The target is the bacterial mitomycin resistance protein.

Target sequence: MHPAKVKREHVQRLTDLPNIGPAMAADLQMLGISRPEQLTGRDPYALYDELCAVTATRHDPCVIDVFISVVRFMDGGEARAWWAFTAERKGFLGEG

Starting minibinder: QVFIDWDNLSEEDAREVLEIIFYDFMDNGSEDKEIYWSELEKLAPHFDPEEAREFISFFKYLANR

A model of the two together, with the target as the first chain:
């Protein structure tokens, strides 16, 4: 869903989350995440690594930015576009 | 038919158009992927080359899902 349309009190399904469409919802379901509350306290970089392992495929790095956006939203943060997290992701990975 | 004057878009307008296009595609998984691709390629010159590469790459990734 477009982040500007997200309403915290109306979030019930994965697709109610910021930046989550059918494709990203399917990815979360592959990780055993079927409800938004299961994202609280999760590590977005670990979720990405699990997705790559389960699918035996390296996914686009922007998937990490989407995972950061939904984990932070569920941890109480504002709904933001995924590209708001790209610089943070590059800084984190560039150091590791 | 919708006509956009691609040569006269401000950077700010191009960003707004990109957001509309990308989130429409991301949410709905369009049957007409080629239309979105064509529009994204026309938008790319209005952005920093690295930024353009990233949103085009992510679009291609989602389009192949």
């Amino acid at each position: 869903m477009h982040p500007a349309k997200v309403k915290r009190e109306h979030v019930q399904r994965l697709t109610d989350l910021p930046n989550i469409g059918p494709a990203m919802a399917a990815d979360l379901q592959m990780l055993g995440i079927s409800r938004p509350e299961q994202l609280t306290g999760r590590d977005p970089y670990a979720l990405y690594d699990e997705l790559c392992a389960v699918t035996a495929t390296r996914h686009d790095p922007c998937v990490i930015d989407v995972f950061i956006s939904v984990v932070r939203f569920m941890d109480g943060g504002e709904a933001r576009a995924w590209w708001a997290f790209t610089a943070e992701r590059k800084g984190f990975l560039g150091e590791g | 038919q919708v006509f956009i004057d691609w040569d006269n878009l401000s950077e700010e307008d191009a960003r707004e158009v990109l957001e509309i296009i990308f989130y429409d595609f991301m949410d709905n998984g369009s049957e007409d992927k080629e239309i979105y691709w064509s529009e994204l390629e026309k938008l790319a010159p209005h952005f920093d080359p690295e930024e353009a590469r990233e949103f085009i790459s992510f679009f291609k990734y989602l389009a192949n899902r």

All structures and binding outcomes here are computed predictions, and none has been measured.

## Candidate 1: Gly29Gln

The predicted binding call for Gly29Gln is no change. The glycine, in a binder loop, has no lasting contact with the target, whereas glutamine reaches target Pro22. That extra touch brings no evident benefit, so the starting design remains the template, the best design so far.

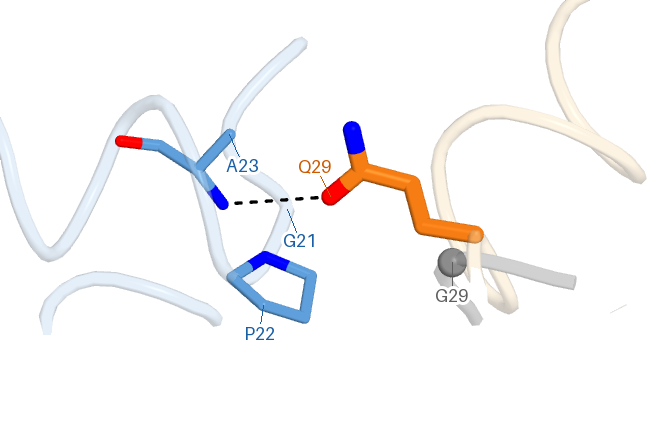
Gly29Gln beside target Gly21, Pro22 and Ala23, with the old side chain gray, the new one orange and target residues blue. In every panel, a dashed line is a polar contact in that particular model; the text goes by what most predictions agree on, which may be fewer bonds.

## Candidate 2: Glu50Trp and Arg65Lys

Honestly, the Glu50Trp and Arg65Lys double mutant looks like a wash in the prediction. On binder helix 3, Glu50 forms a salt bridge with target Lys90, which tryptophan only grazes. At the binder's tail, lysine keeps arginine's charge, its contact with target Ala23 and its salt bridge to target Asp27. The Glu50 bridge seems dispensable here, and neither mutation is kept.

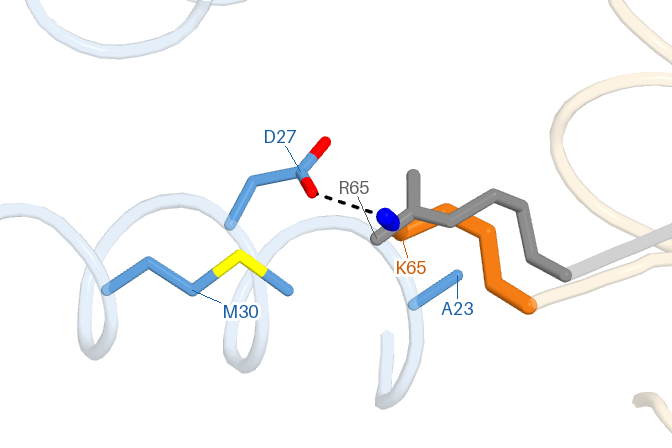
Arg65Lys with target Ala23, Asp27 and Met30.

## Candidate 3: Phe58Val

Against this target, Phe58Val is a worse predicted binder than the template. From helix 3, the phenylalanine ring lies against target Asp60, Cys62, Val66 and Trp82, while valine reaches only Cys62 and Trp82. Valine is still hydrophobic, but probably too short to fill this largely nonpolar patch. Phe58 stays.

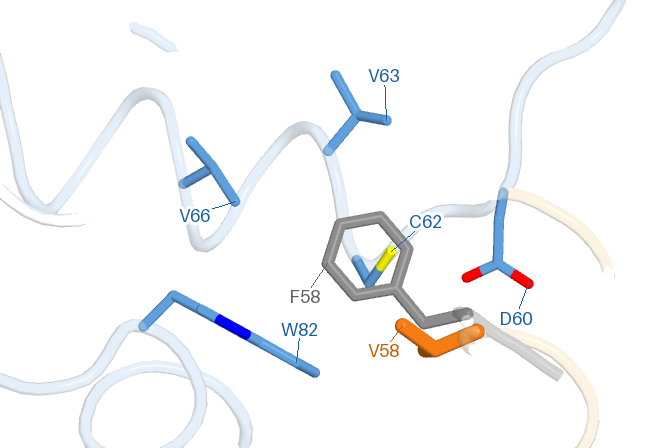
Phe58Val among target Asp60, Cys62, Val63, Val66 and Trp82.

## Candidate 4: Glu19Met

Our model estimates that Glu19Met leaves binding about unchanged. The glutamate on binder helix 1 rests against target Trp83. Methionine keeps that contact and adds target His2, and binder Leu18 now meets the same tryptophan. The added contacts yield no net advantage, and the template stands.

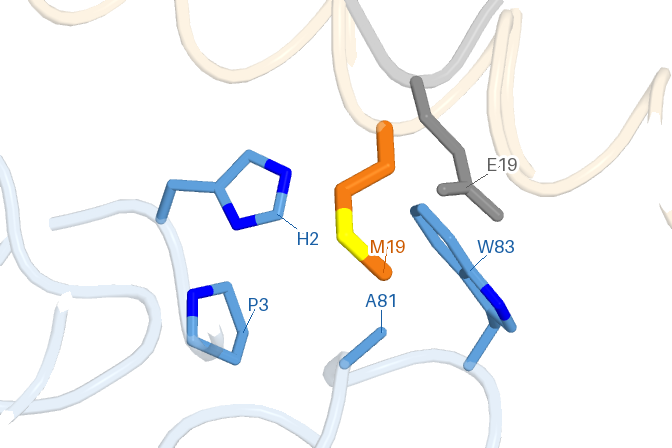
Glu19Met near target His2, Pro3, Ala81 and Trp83.

## Candidate 5: Glu19Ala

For Glu19Ala, the computed binding call is a gain. Alanine touches target His2 as well as Trp83, binder Leu18 settles against target Trp83, and binder Tyr23 gains contact with target Trp82. Methionine also removes the charge without helping, so small size is the likelier explanation: it may let helix 1 sit more snugly against the two tryptophans. This becomes the template.

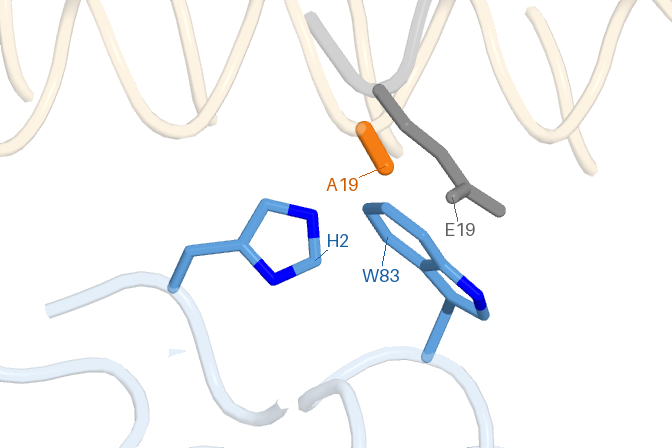
Glu19Ala with target His2 and Trp83.

## Candidate 6: Arg15Asn

Frankly, the modelled Arg15Asn mutant looks like a step backward. The helix 1 arginine only brushes target Trp83, whereas asparagine hydrogen-bonds to it, and binder Phe58 picks up target Val63. However, binder Tyr23 loses its contact with target Ala81 and its hydrogen bond to the target Trp82 backbone, and binder Asp27 loses its bond to the target Met1 backbone. The new bond may come at the cost of unseating the rest of the helix. Arg15 is retained.

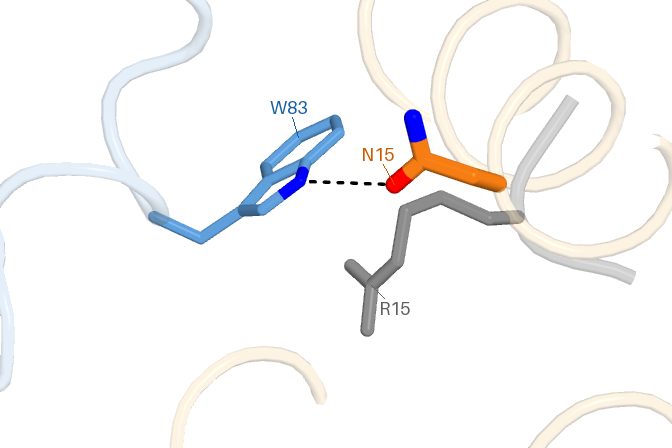
Arg15Asn beside target Trp83.

## Candidate 7: Tyr23Val and Glu54Tyr

The variant carrying Tyr23Val and Glu54Tyr is predicted to bind far worse than the template. Tyr23, on helix 1, spans target His2, Pro3, Asn19, Ala81, Trp82 and Trp83, hydrogen-bonding to Asn19 and the Trp82 backbone. Valine reaches only target Met1 and His2, and binder Asp27 loses its bond to Met1.

On helix 3, Tyr54 trades glutamate's salt bridges with target Arg89 and Lys90 for packing and a hydrogen bond at Lys90. I suspect the missing ring at binder position 23 matters most, but the pair cannot separate the effects. Both are dropped.

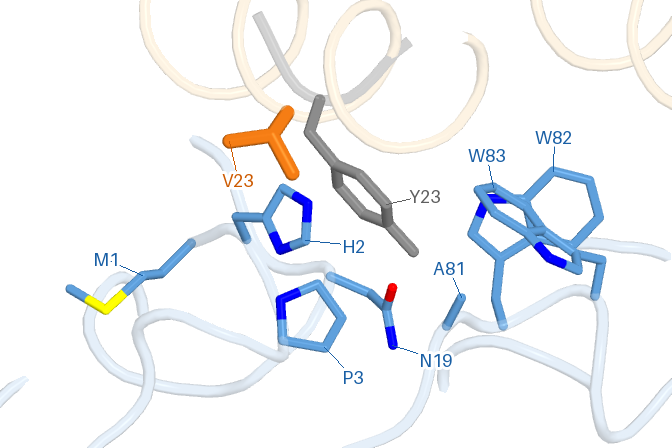
Tyr23Val with target Met1, His2, Pro3, Asn19, Ala81, Trp82 and Trp83.

## Candidate 8: Gly29Gln and Glu54Asp

Our model estimates that Gly29Gln with Glu54Asp boosts binding. Gln29 skims target Pro22 and Ala23, where glycine has no regular partner. The shorter Asp54 keeps the salt bridge to target Lys90 but gives up the one to Arg89. Gly29Gln alone is neutral on the starting design, which points toward Asp54 or the combination, though the contacts do not explain the gain. Both mutations enter the template.

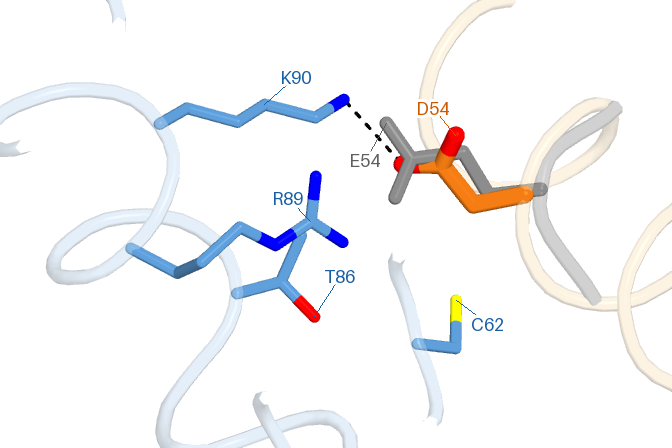
Glu54Asp near target Cys62, Thr86, Arg89 and Lys90.

## Candidate 9: Tyr61Ser

The binding call for Tyr61Ser, as computed, is no change. This helix 3 tyrosine lies along target His59, Asp60 and Val63 and hydrogen-bonds to His59, while serine scarcely reaches Asp60. Its neighbours may compensate: the binder Phe58 backbone now bonds to target Asp60, and binder Arg65 meets target Ala23 and bonds to target His59. The template keeps Tyr61.

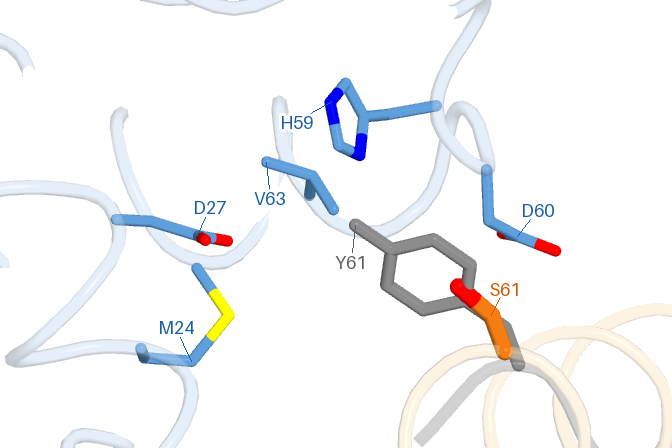
Tyr61Ser with target Met24, Asp27, His59, Asp60 and Val63.

## Candidate 10: Tyr23Trp

Honestly, Tyr23Trp looks like a large step backward in predicted binding. Tryptophan still touches target His2, Pro3, Ala81 and Trp83, but loses tyrosine's packing and hydrogen bonds at target Asn19 and Trp82. The bond from binder Asp27 to target Met1 also goes. The fused ring is probably too bulky to sit where the single ring does, and Tyr23 stays.

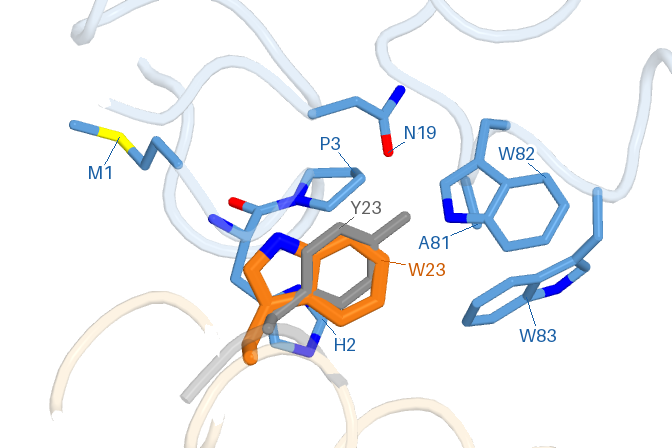
Tyr23Trp among target Met1, His2, Pro3, Asn19, Ala81, Trp82 and Trp83.

## Candidate 11: Leu18Val and Leu40Ile

With Leu18Val and Leu40Ile, the variant is expected to be a far worse binder than the template. Valine loses Leu18's hold on target Trp83, and binder Tyr23 loses target Ala81 and its bond to the Trp82 backbone. Position 40, on binder helix 2, has no persistent target contact with either side chain. Both replacements are beta-branched, which helices generally accommodate less well than leucine, so the binder's own fold may suffer too. Neither can be blamed alone, and neither is kept.

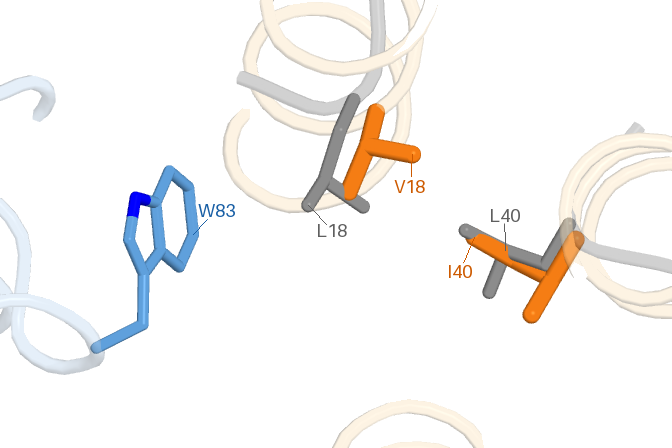
Leu18Val and Leu40Ile, shown with target Trp83.

## Candidate 12: Glu51Gln and Phe55Ile

Our model estimates that Glu51Gln with Phe55Ile diminishes binding. Both sit on helix 3 and keep their partners: position 51 grazes target Trp83 and position 55 leans on target Trp82. Binder Phe22 even gains contact with target Trp83. The contacts leave the loss unexplained, though the missing ring or charge could matter. The template is unchanged.

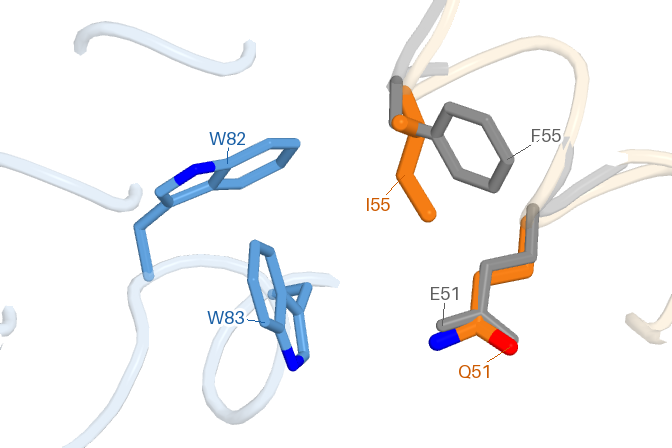
Phe55Ile and Glu51Gln beside target Trp82 and Trp83.

## Candidate 13: Ile20Asp and Phe47Leu

The predicted call for Ile20Asp with Phe47Leu is a loss. Neither Ile20 on helix 1 nor Phe47 in a loop consistently meets the target. Afterwards, Asp20 just brushes target His2 and Leu47 still has no partner. Binder Phe55 gains target Trp83, but binder Leu18 loses it, and binder Tyr23 loses its bond to the target Trp82 backbone. Altering these hydrophobic residues may disturb the support behind helix 1. Both mutations are dropped.

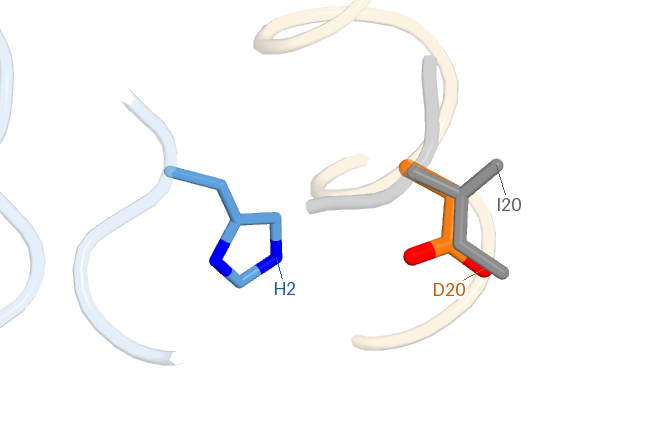
Ile20Asp next to target His2.

## Candidate 14: Tyr23Phe

As modelled, the Tyr23Phe mutant looks like a wash. Phenylalanine cannot make the hydrogen bonds to target Asn19 and Trp82, yet it preserves all of tyrosine's packing, and binder Gln29 gains a bond to the target Ala23 backbone. Set beside the valine and tryptophan candidates, this suggests that the fit of the ring matters more than the hydroxyl. Tyr23 remains.

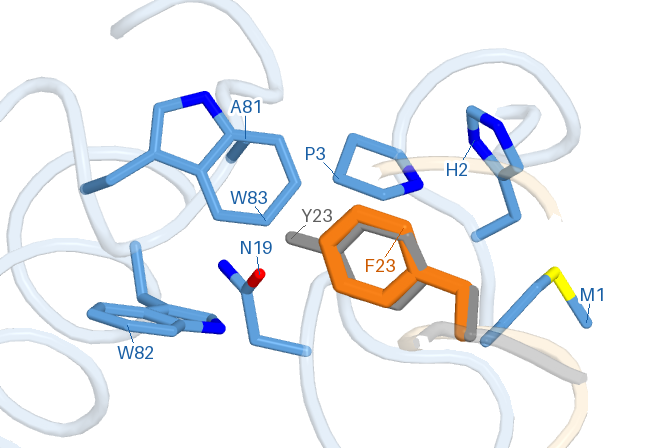
Tyr23Phe with target Met1, His2, Pro3, Asn19, Ala81, Trp82 and Trp83.

## Candidate 15: Glu16Lys

Against this target, Glu16Lys is predicted to be about as good a binder as the template. Neither side chain at this helix 1 position holds a target contact, which is presumably why reversing the charge is tolerated. The mutation is not carried forward.

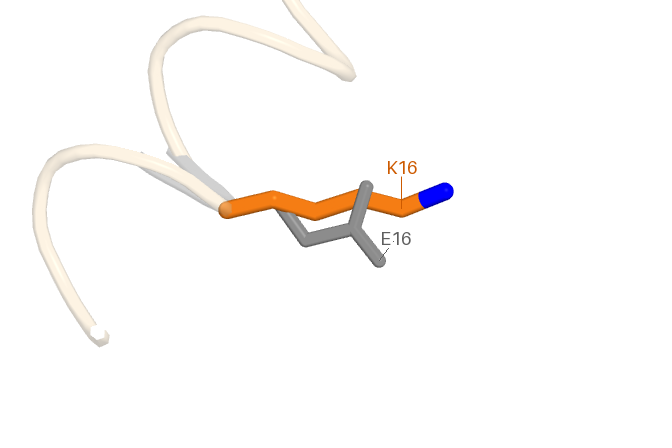
Glu16Lys, with no target residue near enough to draw.

## Candidate 16: Asp5Asn

Our model estimates that Asp5Asn does not appreciably change binding. This binder loop position has no lasting target partner as either acid or amide, so its charge probably matters little to the interface. Asp5 stays.

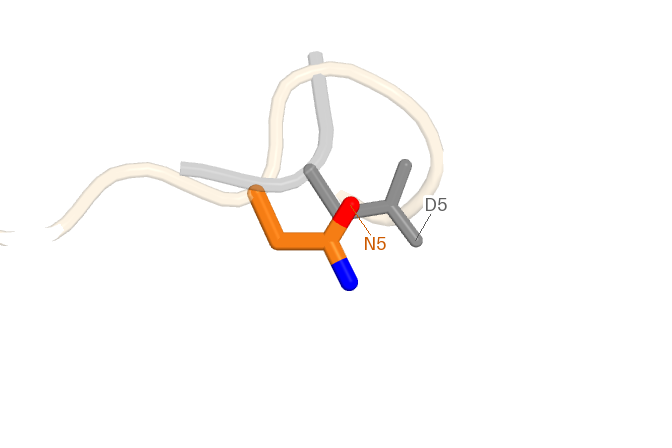
Asp5Asn, with no target residue close enough to show.

## The overall best design

The best design is candidate 8, which carries Glu19Ala, Gly29Gln and Glu54Asp. It is predicted to bind far better than the starting design, and its interface is modelled with confidence.

Final sequence: QVFIDWDNLSEEDAREVLAIIFYDFMDNQSEDKEIYWSELEKLAPHFDPEEARDFISFFKYLANR

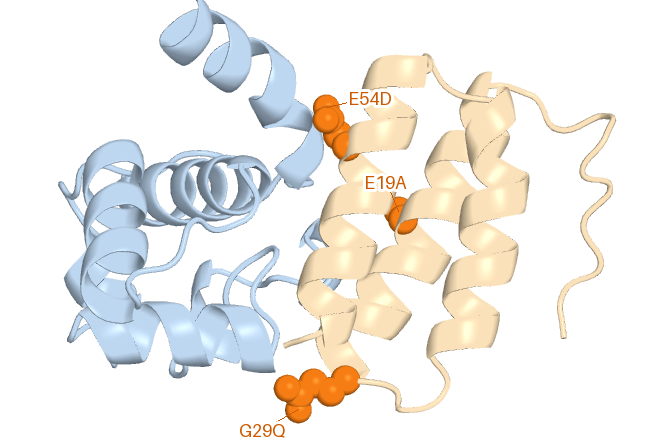
The final complex, with the target pale blue, the binder pale orange and the side chains from Glu19Ala, Gly29Gln and Glu54Asp as orange spheres.

## What this target wants

The predictions favor close nonpolar packing around target Trp82 and Trp83. On binder helix 1, that means a single aromatic ring at position 23, either tyrosine or phenylalanine, and a small alanine at 19, with Leu18 and Phe22 lying against the tryptophans. On helix 3, they favor keeping the large Phe58 against target Cys62, Val66 and Trp82, with binder Phe55 alongside.

Around that centre, the favored design has binder Asp54 paired with target Lys90, together with Gln29 in the binder loop. Binder positions 50, 61 and 65 tolerate the replacements tried, as do 5 and 16.

The predictions argue against tryptophan at binder position 23, valine at 58 and asparagine at 15. Paired mutations also caution, less directly, against shrinking Tyr23 or Leu18, replacing Phe55, or disturbing binder Ile20, Leu40 and Phe47. Above all, they favor keeping helix 1 well seated over adding isolated contacts.